The binder covers a patch of ClpS where a loop meets neighbouring helices, a surface that mixes acidic and hydrophobic side chains. ClpS is the bacterial adapter protein of the ATP-dependent Clp protease, and the binder is a 120-residue nanobody (VHH). All structures and binding outcomes here are computed predictions, and none comes from an experiment.

Target sequence: MSKEQTGRESGIGLAERKHLSPPRKYGVFLLNDDYTTMDFVVGVLTEIFLLAEEKAHAIMLLVHHEGKGLCGVYSRDVAQSKQQKVLDRARQEGHPLQCILEEM

Starting binder, the first lead: EVQLVESGGGLVQPGGSLRLSCAASGFNFRFAWMHWVRQAPGKGLEWIGRIDNDGDTKYAPSLKSLVTISRDNSKNTLYLQMNSLRAEDTATYYCVREIFALRGGSSFHWGQGTTVTVSS

The two are predicted to dock like this:
């Protein structure tokens, strides 16, 4: 068996390349719509994104006025988890709230 | 869950003063827009005024000099101060929360009301 078939050198090289680049970050955004309530959005921001109430209210107003608002910046896996929690919570309560990820 | 409970109504003589209270629970009162609305017996609804989340007030022009709306966010309580009361102020007084949709538009949650009777 060759050393290359054991995967030892290729496994090490892949790990080294990953450690040489900083991890990519993703912003989690809420989008405006005609039916989701402002109170629901503030609740999402405080409970899922753990924001203080004043900051949550300010972000809700950005969504209202500007069409989208940044909730937080995370690693890809955490951002996807936050996004799914928002969508699940929204659908459970009958809100059409949209939540997207953007690479930062 | 959301509750608005008015109190402080009762019988008062003409020329008197009265302060109504509205205890709020089940929502973030600090950021809510709150209204007072009244309905005299056999009449339609009359908007009295509102106070926004920053404490800025607006009143019906006919009542502007007679009423004051205030809030105490530490107690989740809305107030209506009424002065120089007249028989025509006899009504059920309602505390009303305005609920905003994210893009705009409003719906309203009403309290049960408290009755004020102005009579000699």
């Amino acid at each position: 068996m060759s050393k290359e078939q054991t995967g030892r050198e290729s496994g090490i090289g892949l790990a080294e390349r990953k450690h040489l680049s900083p991890p990519r970050k993703y912003g989690v955004f809420l989008l405006n719509d005609d039916y989701t309530t402002m109170d629901f959005v503030v609740g999402v921001l405080t409970e899922i994104f753990l924001l203080a109430e004043e900051k949550a209210h300010a972000i809700m107003l950005l969504v209202h006025h500007e069409g989208k608002g940044l909730c937080g910046v995370y690693s890809r896996d955490v951002a996807q988890s936050k996004q799914q929690k928002v969508l699940d919570r929204a659908r459970q309560e009958g809100h059409p709230l949209q939540c997207i990820l953007e690479e930062m | 869950e959301v509750q608005l409970v008015e109190s402080g109504g009762g019988l008062v003589q003409p020329g008197g003063s009265l302060r109504l209270s509205c205890a709020a629970s089940g929502f973030n009162f600090r950021f809510a827009w709150m209204h007072w609305v009244r309905q005299a017996p056999g009449k339609g609804l009359e908007w009295i005024g509102r106070i926004d989340n920053d404490g800025d007030t607006k009143y019906a022009p006919s009542l502007k000099s007679l009423v004051t709306i205030s809030r105490d966010n530490s107690k989740n309580t809305l107030y209506l101060q009424m002065n120089s009361l007249r028989a025509e102020d006899t009504a059920t007084y309602y505390c009303v929360r305005e609920i905003f949709a994210l893009r705009g538009g409003s719906s309203f949650h009403w309290g049960q009301g408290t009755t004020v009777t102005v009579s000699s």

Residues are numbered sequentially along each chain, not by an antibody scheme.

## Mutant 1: L102H

Binder Leu102 lies in CDR3, with unknown contacts because the starting design cannot be placed reliably on ClpS. If the binder carried L102H, would its predicted binding get stronger?

Prediction: No, it would weaken instead. The histidine mutant has no dependable placement either, so contacts cannot explain the decline.

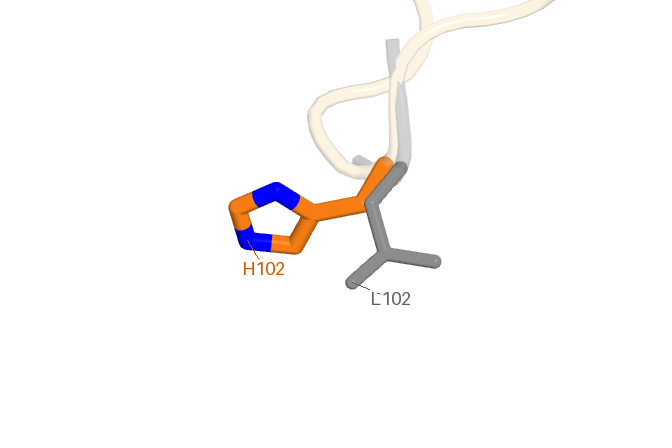
L102H, with the old binder laid onto the new pose, the old side chain gray and the new one orange; target residues, blue in close-ups, are too distant to appear here. These views use one predicted model apiece and draw its polar contacts as dashes; the text counts only contacts that most of the models share.

## Mutant 2: F100N

Binder Phe100, also in CDR3, likewise has no assignable partners. Does F100N leave the predicted affinity intact?

Prediction: No, affinity is expected to drop. The binding geometry remains uncertain and offers no reason. The starting design stays the current lead.

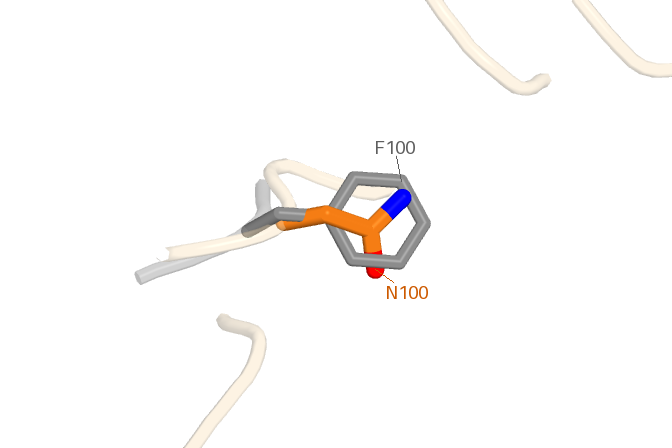
F100N, with the old binder laid onto the new pose and no target residue near enough to draw.

## Mutant 3: N28F+A101R

Binder Asn28 sits in CDR1 and Ala101 in CDR3, neither with known contacts. What do you predict N28F+A101R does to target engagement?

Prediction: Probably much stronger engagement, and this becomes the current lead. The binder now takes a defined position, with Phe28 against target Phe40, Gly43, Glu47 and Arg89, while Arg101 only grazes target Asp34, Thr36, Thr37 and Met38. Burial of the new aromatic ring may help, but the replacements arrive together and neither can be credited alone.

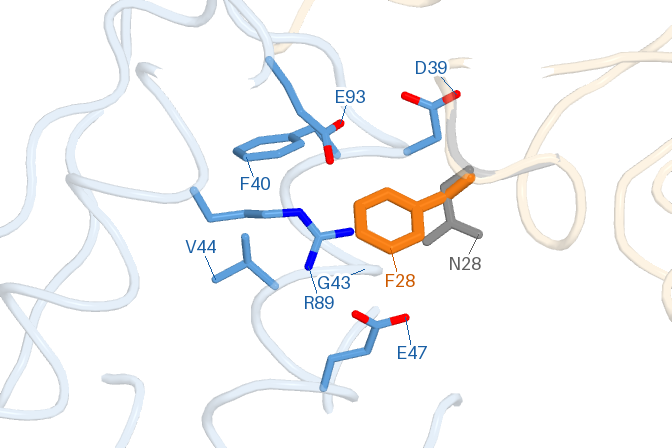
N28F, with the old binder laid onto the new pose, near target residues including Phe40, Gly43, Glu47 and Arg89.

## Mutant 4: R103N

In CDR3, binder Arg103 rests on target Asn32 and Asp33, makes a backbone hydrogen bond to Asn32 and forms a salt bridge with Asp34. Is R103N an upgrade over the current lead?

Prediction: Yes, it is a predicted upgrade, and it is carried forward. Asn103 keeps the backbone bond and now lies against target Asp34, hydrogen bonding to it. A compact polar side chain seems able to stand in for the charge pair, though why it does better here is unclear.

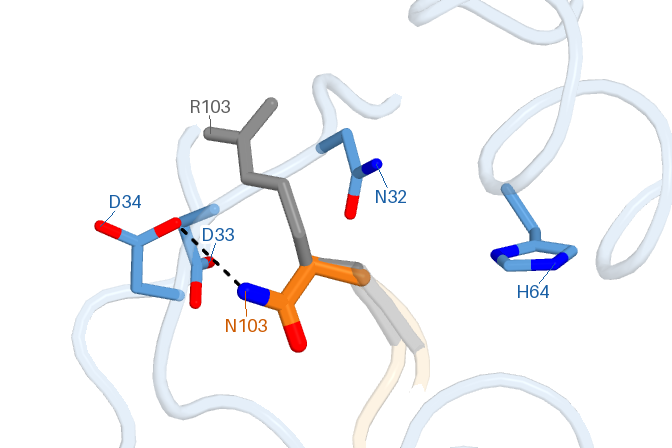
R103N beside target Asn32, Asp33, Asp34 and His64.

## Mutant 5: F31Y

Binder Phe31, in CDR1, contacts target Asp39, Val42, Gly43, Thr46 and Glu53. Does the F31Y mutant bind less well than the current lead in the model?

Prediction: Yes, far less well. Tyr31 keeps the same neighbours and adds a hydrogen bond to target Thr46, so the contacts do not account for the loss. Stripping water from the hydroxyl may cost more than that bond repays.

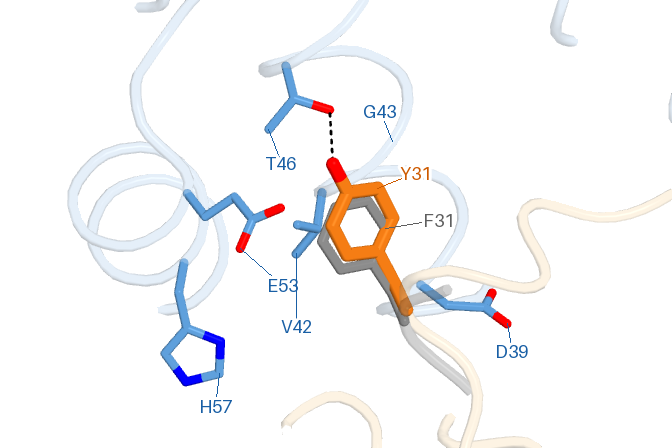
F31Y among target Asp39, Val42, Gly43, Thr46, Glu53 and His57.

## Mutant 6: L102H

In the current lead, binder Leu102 nestles among target Asn32, Thr36, Val41, Met60 and Val63. Its backbone hydrogen bonds to target His64 and to the backbone of Thr36. Would L102H strengthen predicted binding in this setting?

Prediction: No, it would weaken sharply. The mutant can no longer be placed with confidence. A polar ring probably suits this largely hydrophobic pocket poorly.

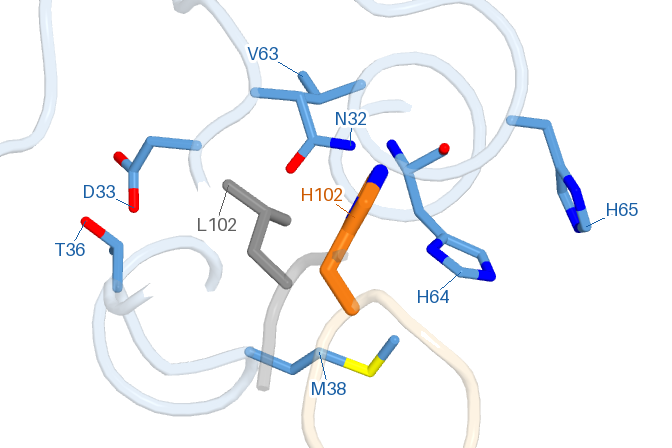
L102H laid onto the earlier pose, near target residues including Asn32, Thr36, Val63 and His64.

## Mutant 7: I99L

Binder Ile99, in CDR3, leans on target Thr37. If the binder carried I99L, would its predicted binding get stronger?

Prediction: No, it would weaken greatly. Leu99 still touches target Thr37, but binder Asn103 loses its backbone bond to target Asn32. Moving the side-chain branch may disturb the shape of the loop.

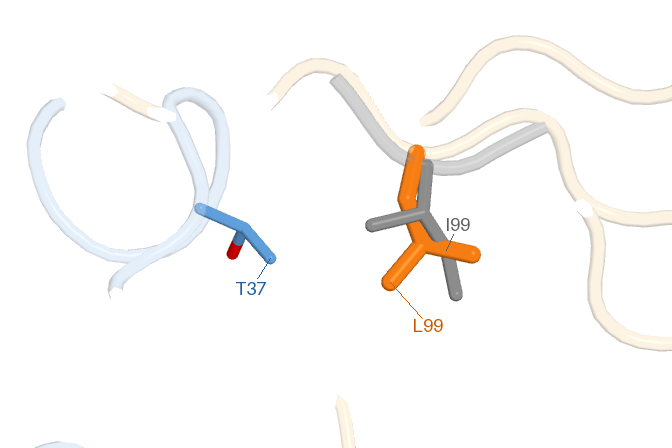
I99L next to target Thr37.

## Mutant 8: L102I

Binder Leu102 reaches target Val41, Met60 and Val63 within its pocket. Does L102I leave the predicted affinity intact?

Prediction: No, computed affinity drops. Ile102 retains the backbone bonds and the packing against target Asn32, Thr36 and Val41, but trades Met60 and Val63 for Asp33 and Met38. Shape appears to matter here as well as hydrophobicity.

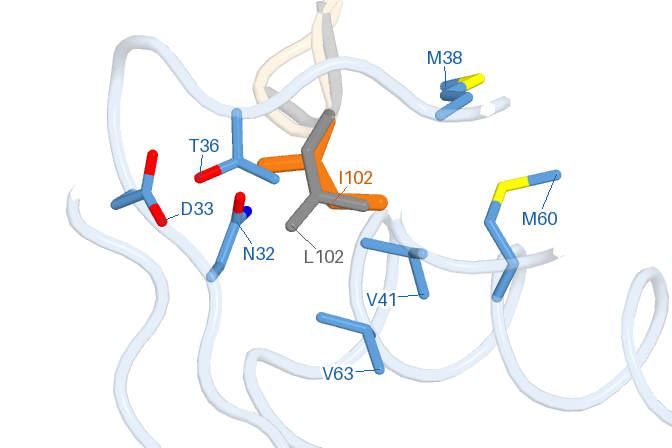
L102I with target residues including Thr36, Met38, Val41, Met60 and Val63.

## Mutant 9: G104L

Binder Gly104, in CDR3, just brushes target His64. Is G104L predicted to be worse at binding than the current lead?

Prediction: Yes, worse. Leu104 meets target Asp34 and Tyr35, and binder Asn103 exchanges its backbone bond to target Asn32 for new hydrogen bonds to Asn32, His64 and the Asp33 backbone. Meanwhile binder Leu102 loses touch with target Asn32 and Val63. The added bulk probably shifts the loop and loosens the pocket fit.

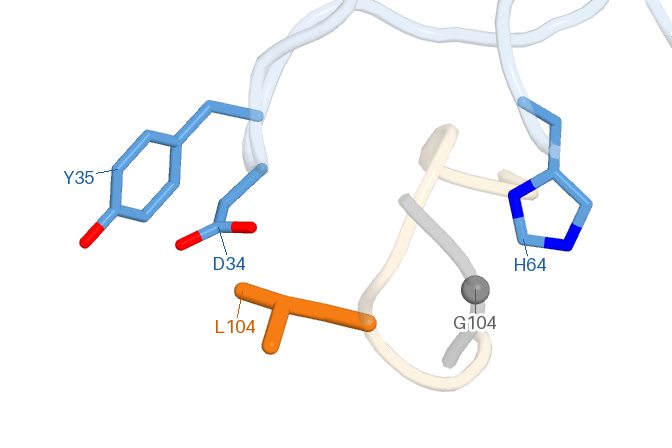
G104L near target Asp34, Tyr35 and His64.

## Mutant 10: L102F

Binder Leu102 is enclosed by target Asn32, Thr36, Val41, Met60 and Val63. What consequence do you expect L102F to have for engagement?

Prediction: Probably much weaker engagement. No reliable binding geometry emerges. Phenylalanine is hydrophobic too, but its rigid ring may be too large for the space.

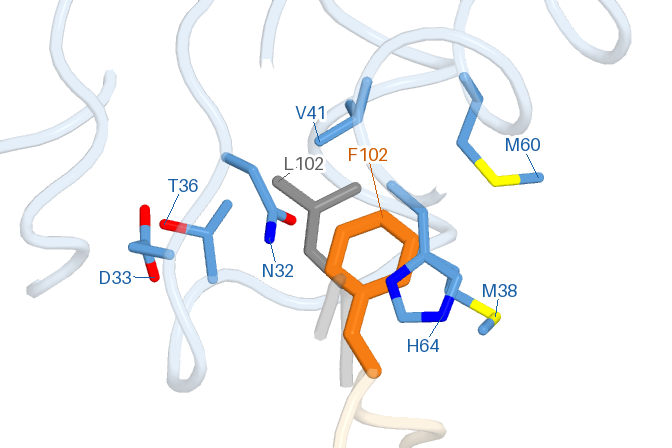
L102F with target residues including Asn32, Thr36, Val41, Met60 and His64.

## Mutant 11: N103Q

Binder Asn103 touches and hydrogen bonds to target Asp34, while its backbone bonds to target Asn32. Is N103Q an upgrade over the current lead?

Prediction: No, it is a predicted downgrade. Gln103 preserves those interactions and adds a backbone bond to target His64, which leaves the decline unexplained.

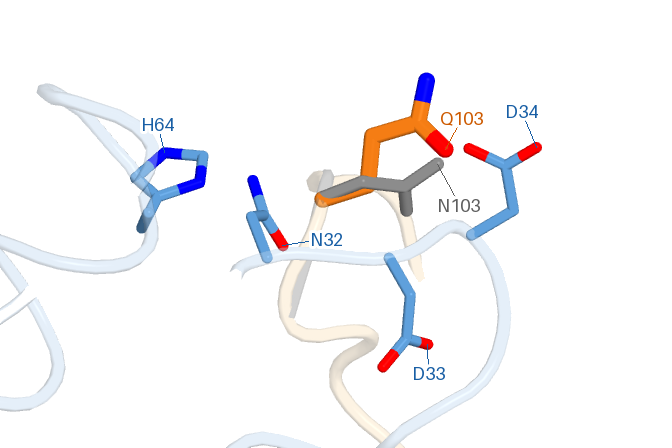
N103Q beside target Asn32, Asp33, Asp34 and His64.

## Mutant 12: R97K

At the base of CDR3, binder Arg97 forms a salt bridge with target Asp39. Does the R97K mutant bind less well than the current lead in the model?

Prediction: No, it is expected to bind better and becomes the current lead. Lys97 keeps the salt bridge, while binder Asn103 loses its backbone bond to target Asn32, which suggests that bond is dispensable. The contacts give no clear reason for the gain, although the smaller charged group may let the binder settle differently.

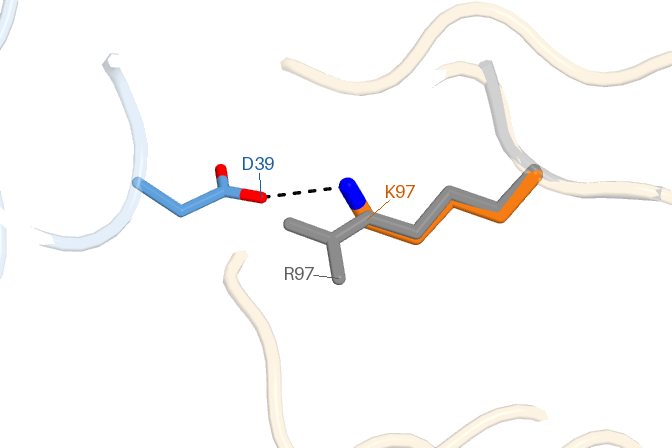
R97K, with the old binder laid onto the new pose, beside target Asp39.

## Mutant 13: R30Q+F31Q

In CDR1 of the current lead, Arg30 lies against target Glu53 and Glu54 and forms salt bridges with them, while Phe31 now rests on target Glu53 and His57. If the binder carried R30Q+F31Q, would its predicted binding get stronger?

Prediction: No, it would be far weaker. Gln30 scarcely reaches target Glu54, and Gln31 touches and hydrogen bonds to target His57. Binder Phe28 also loses target Gly43, Arg101 loses target Tyr35, and Asn103 loses a backbone bond with target Asp33. Lost charge pairing and aromatic packing are both plausible causes, and this mutant cannot separate them.

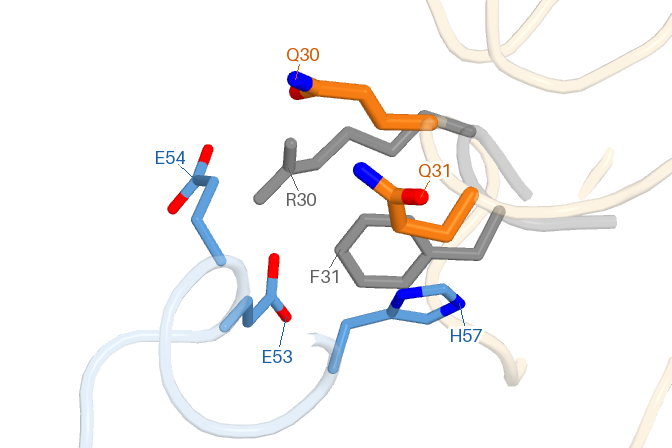
R30Q+F31Q with target Glu53, Glu54 and His57.

## Mutant 14: F100Y

Binder Phe100 sits against target Met38, and their backbones hydrogen bond. Does F100Y leave the predicted affinity intact?

Prediction: No, computed affinity drops steeply. Tyr100 makes the same contacts, so they reveal no cause. Its hydroxyl may be poorly accommodated.

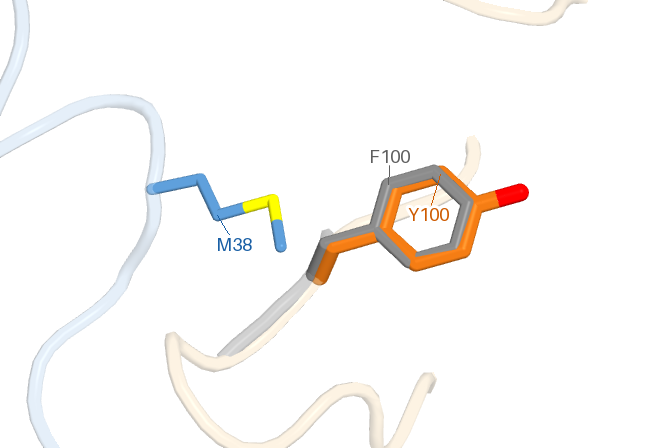
F100Y next to target Met38.

## Mutant 15: F28V+L102Y

Binder Phe28 now covers target Val42, Gly43 and Glu53, and Leu102 still fills the pocket lined by target Val41, Met60 and Val63. What do you predict F28V+L102Y does to engagement?

Prediction: Probably much weaker engagement. The binder's placement becomes uncertain. Tyrosine at 102 is a likely contributor, given how histidine and phenylalanine fare there, but the effect of Val28 alone is unknown.

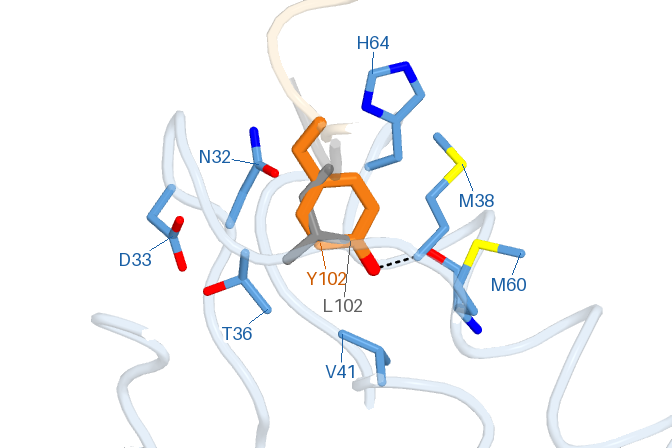
L102Y with target residues including Asn32, Thr36, Val41, Met60 and His64.

## Mutant 16: N103R

Binder Asn103 now pairs backbone to backbone with target Asp33, and it touches target Asp34 and hydrogen bonds to its backbone. Is N103R an upgrade over the current lead?

Prediction: No, it is a sideways move in predicted binding, and Asn103 stays. Arg103 keeps the Asp33 bond, packs along target Asn32 to Asp34, and regains the Asp34 salt bridge and the backbone bond to Asn32. Binder Arg101 loses target Tyr35, perhaps offsetting those gains. Asparagine's earlier advantage thus seems to depend on context, here the residue at binder position 97.

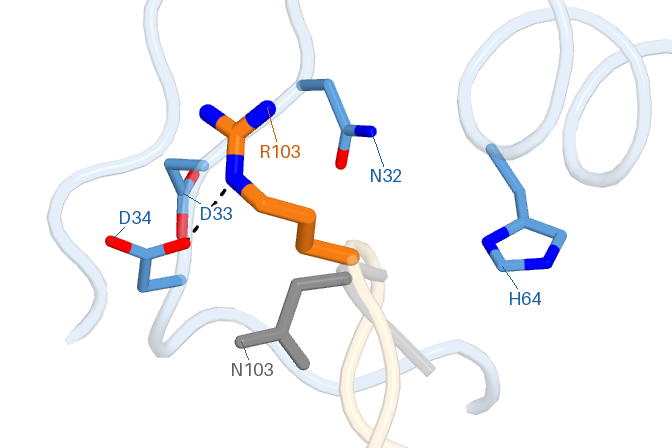
N103R beside target Asn32, Asp33, Asp34 and His64.

## What ClpS wants from a binder

The best design overall is mutant 12, which carries N28F+R97K+A101R+R103N. It has a confidently modelled interface and is predicted to bind far better than the start.

Final sequence: EVQLVESGGGLVQPGGSLRLSCAASGFFFRFAWMHWVRQAPGKGLEWIGRIDNDGDTKYAPSLKSLVTISRDNSKNTLYLQMNSLRAEDTATYYCVKEIFRLNGGSSFHWGQGTTVTVSS

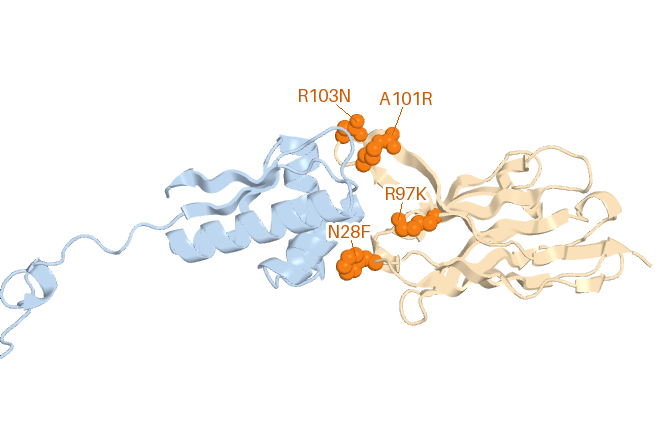
The final complex, with ClpS pale blue, the binder pale orange and side chains that differ from the start as orange spheres.

The predictions favor a CDR3 that pairs its backbone with target Asp33, Thr36 and Met38 and places Leu102 against target Val41, Met60 and Val63. Rings at binder position 102 fare very poorly, and even isoleucine falls short. Nearby, they favor binder Ile99 over leucine on target Thr37, Phe100 over tyrosine on target Met38, and Gly104 over the bulkier leucine.

The acidic parts of the target are met by positive or polar side chains: lysine in preference to arginine at binder position 97 for Asp39, arginine at 30 for Glu53 and Glu54, and asparagine or arginine, but not glutamine, at 103 for Asp34. Binder Phe28 and Phe31 lie on the target's helices, and Arg101 rests on target Tyr35, although positions 28, 30 and 101 are only ever changed alongside another residue.

The predictions disfavor adding a hydroxyl to binder Phe31 or Phe100. An extra hydrogen bond is not in itself a sign of improvement, since F31Y, G104L and N103Q all add such bonding and all are predicted to bind less well.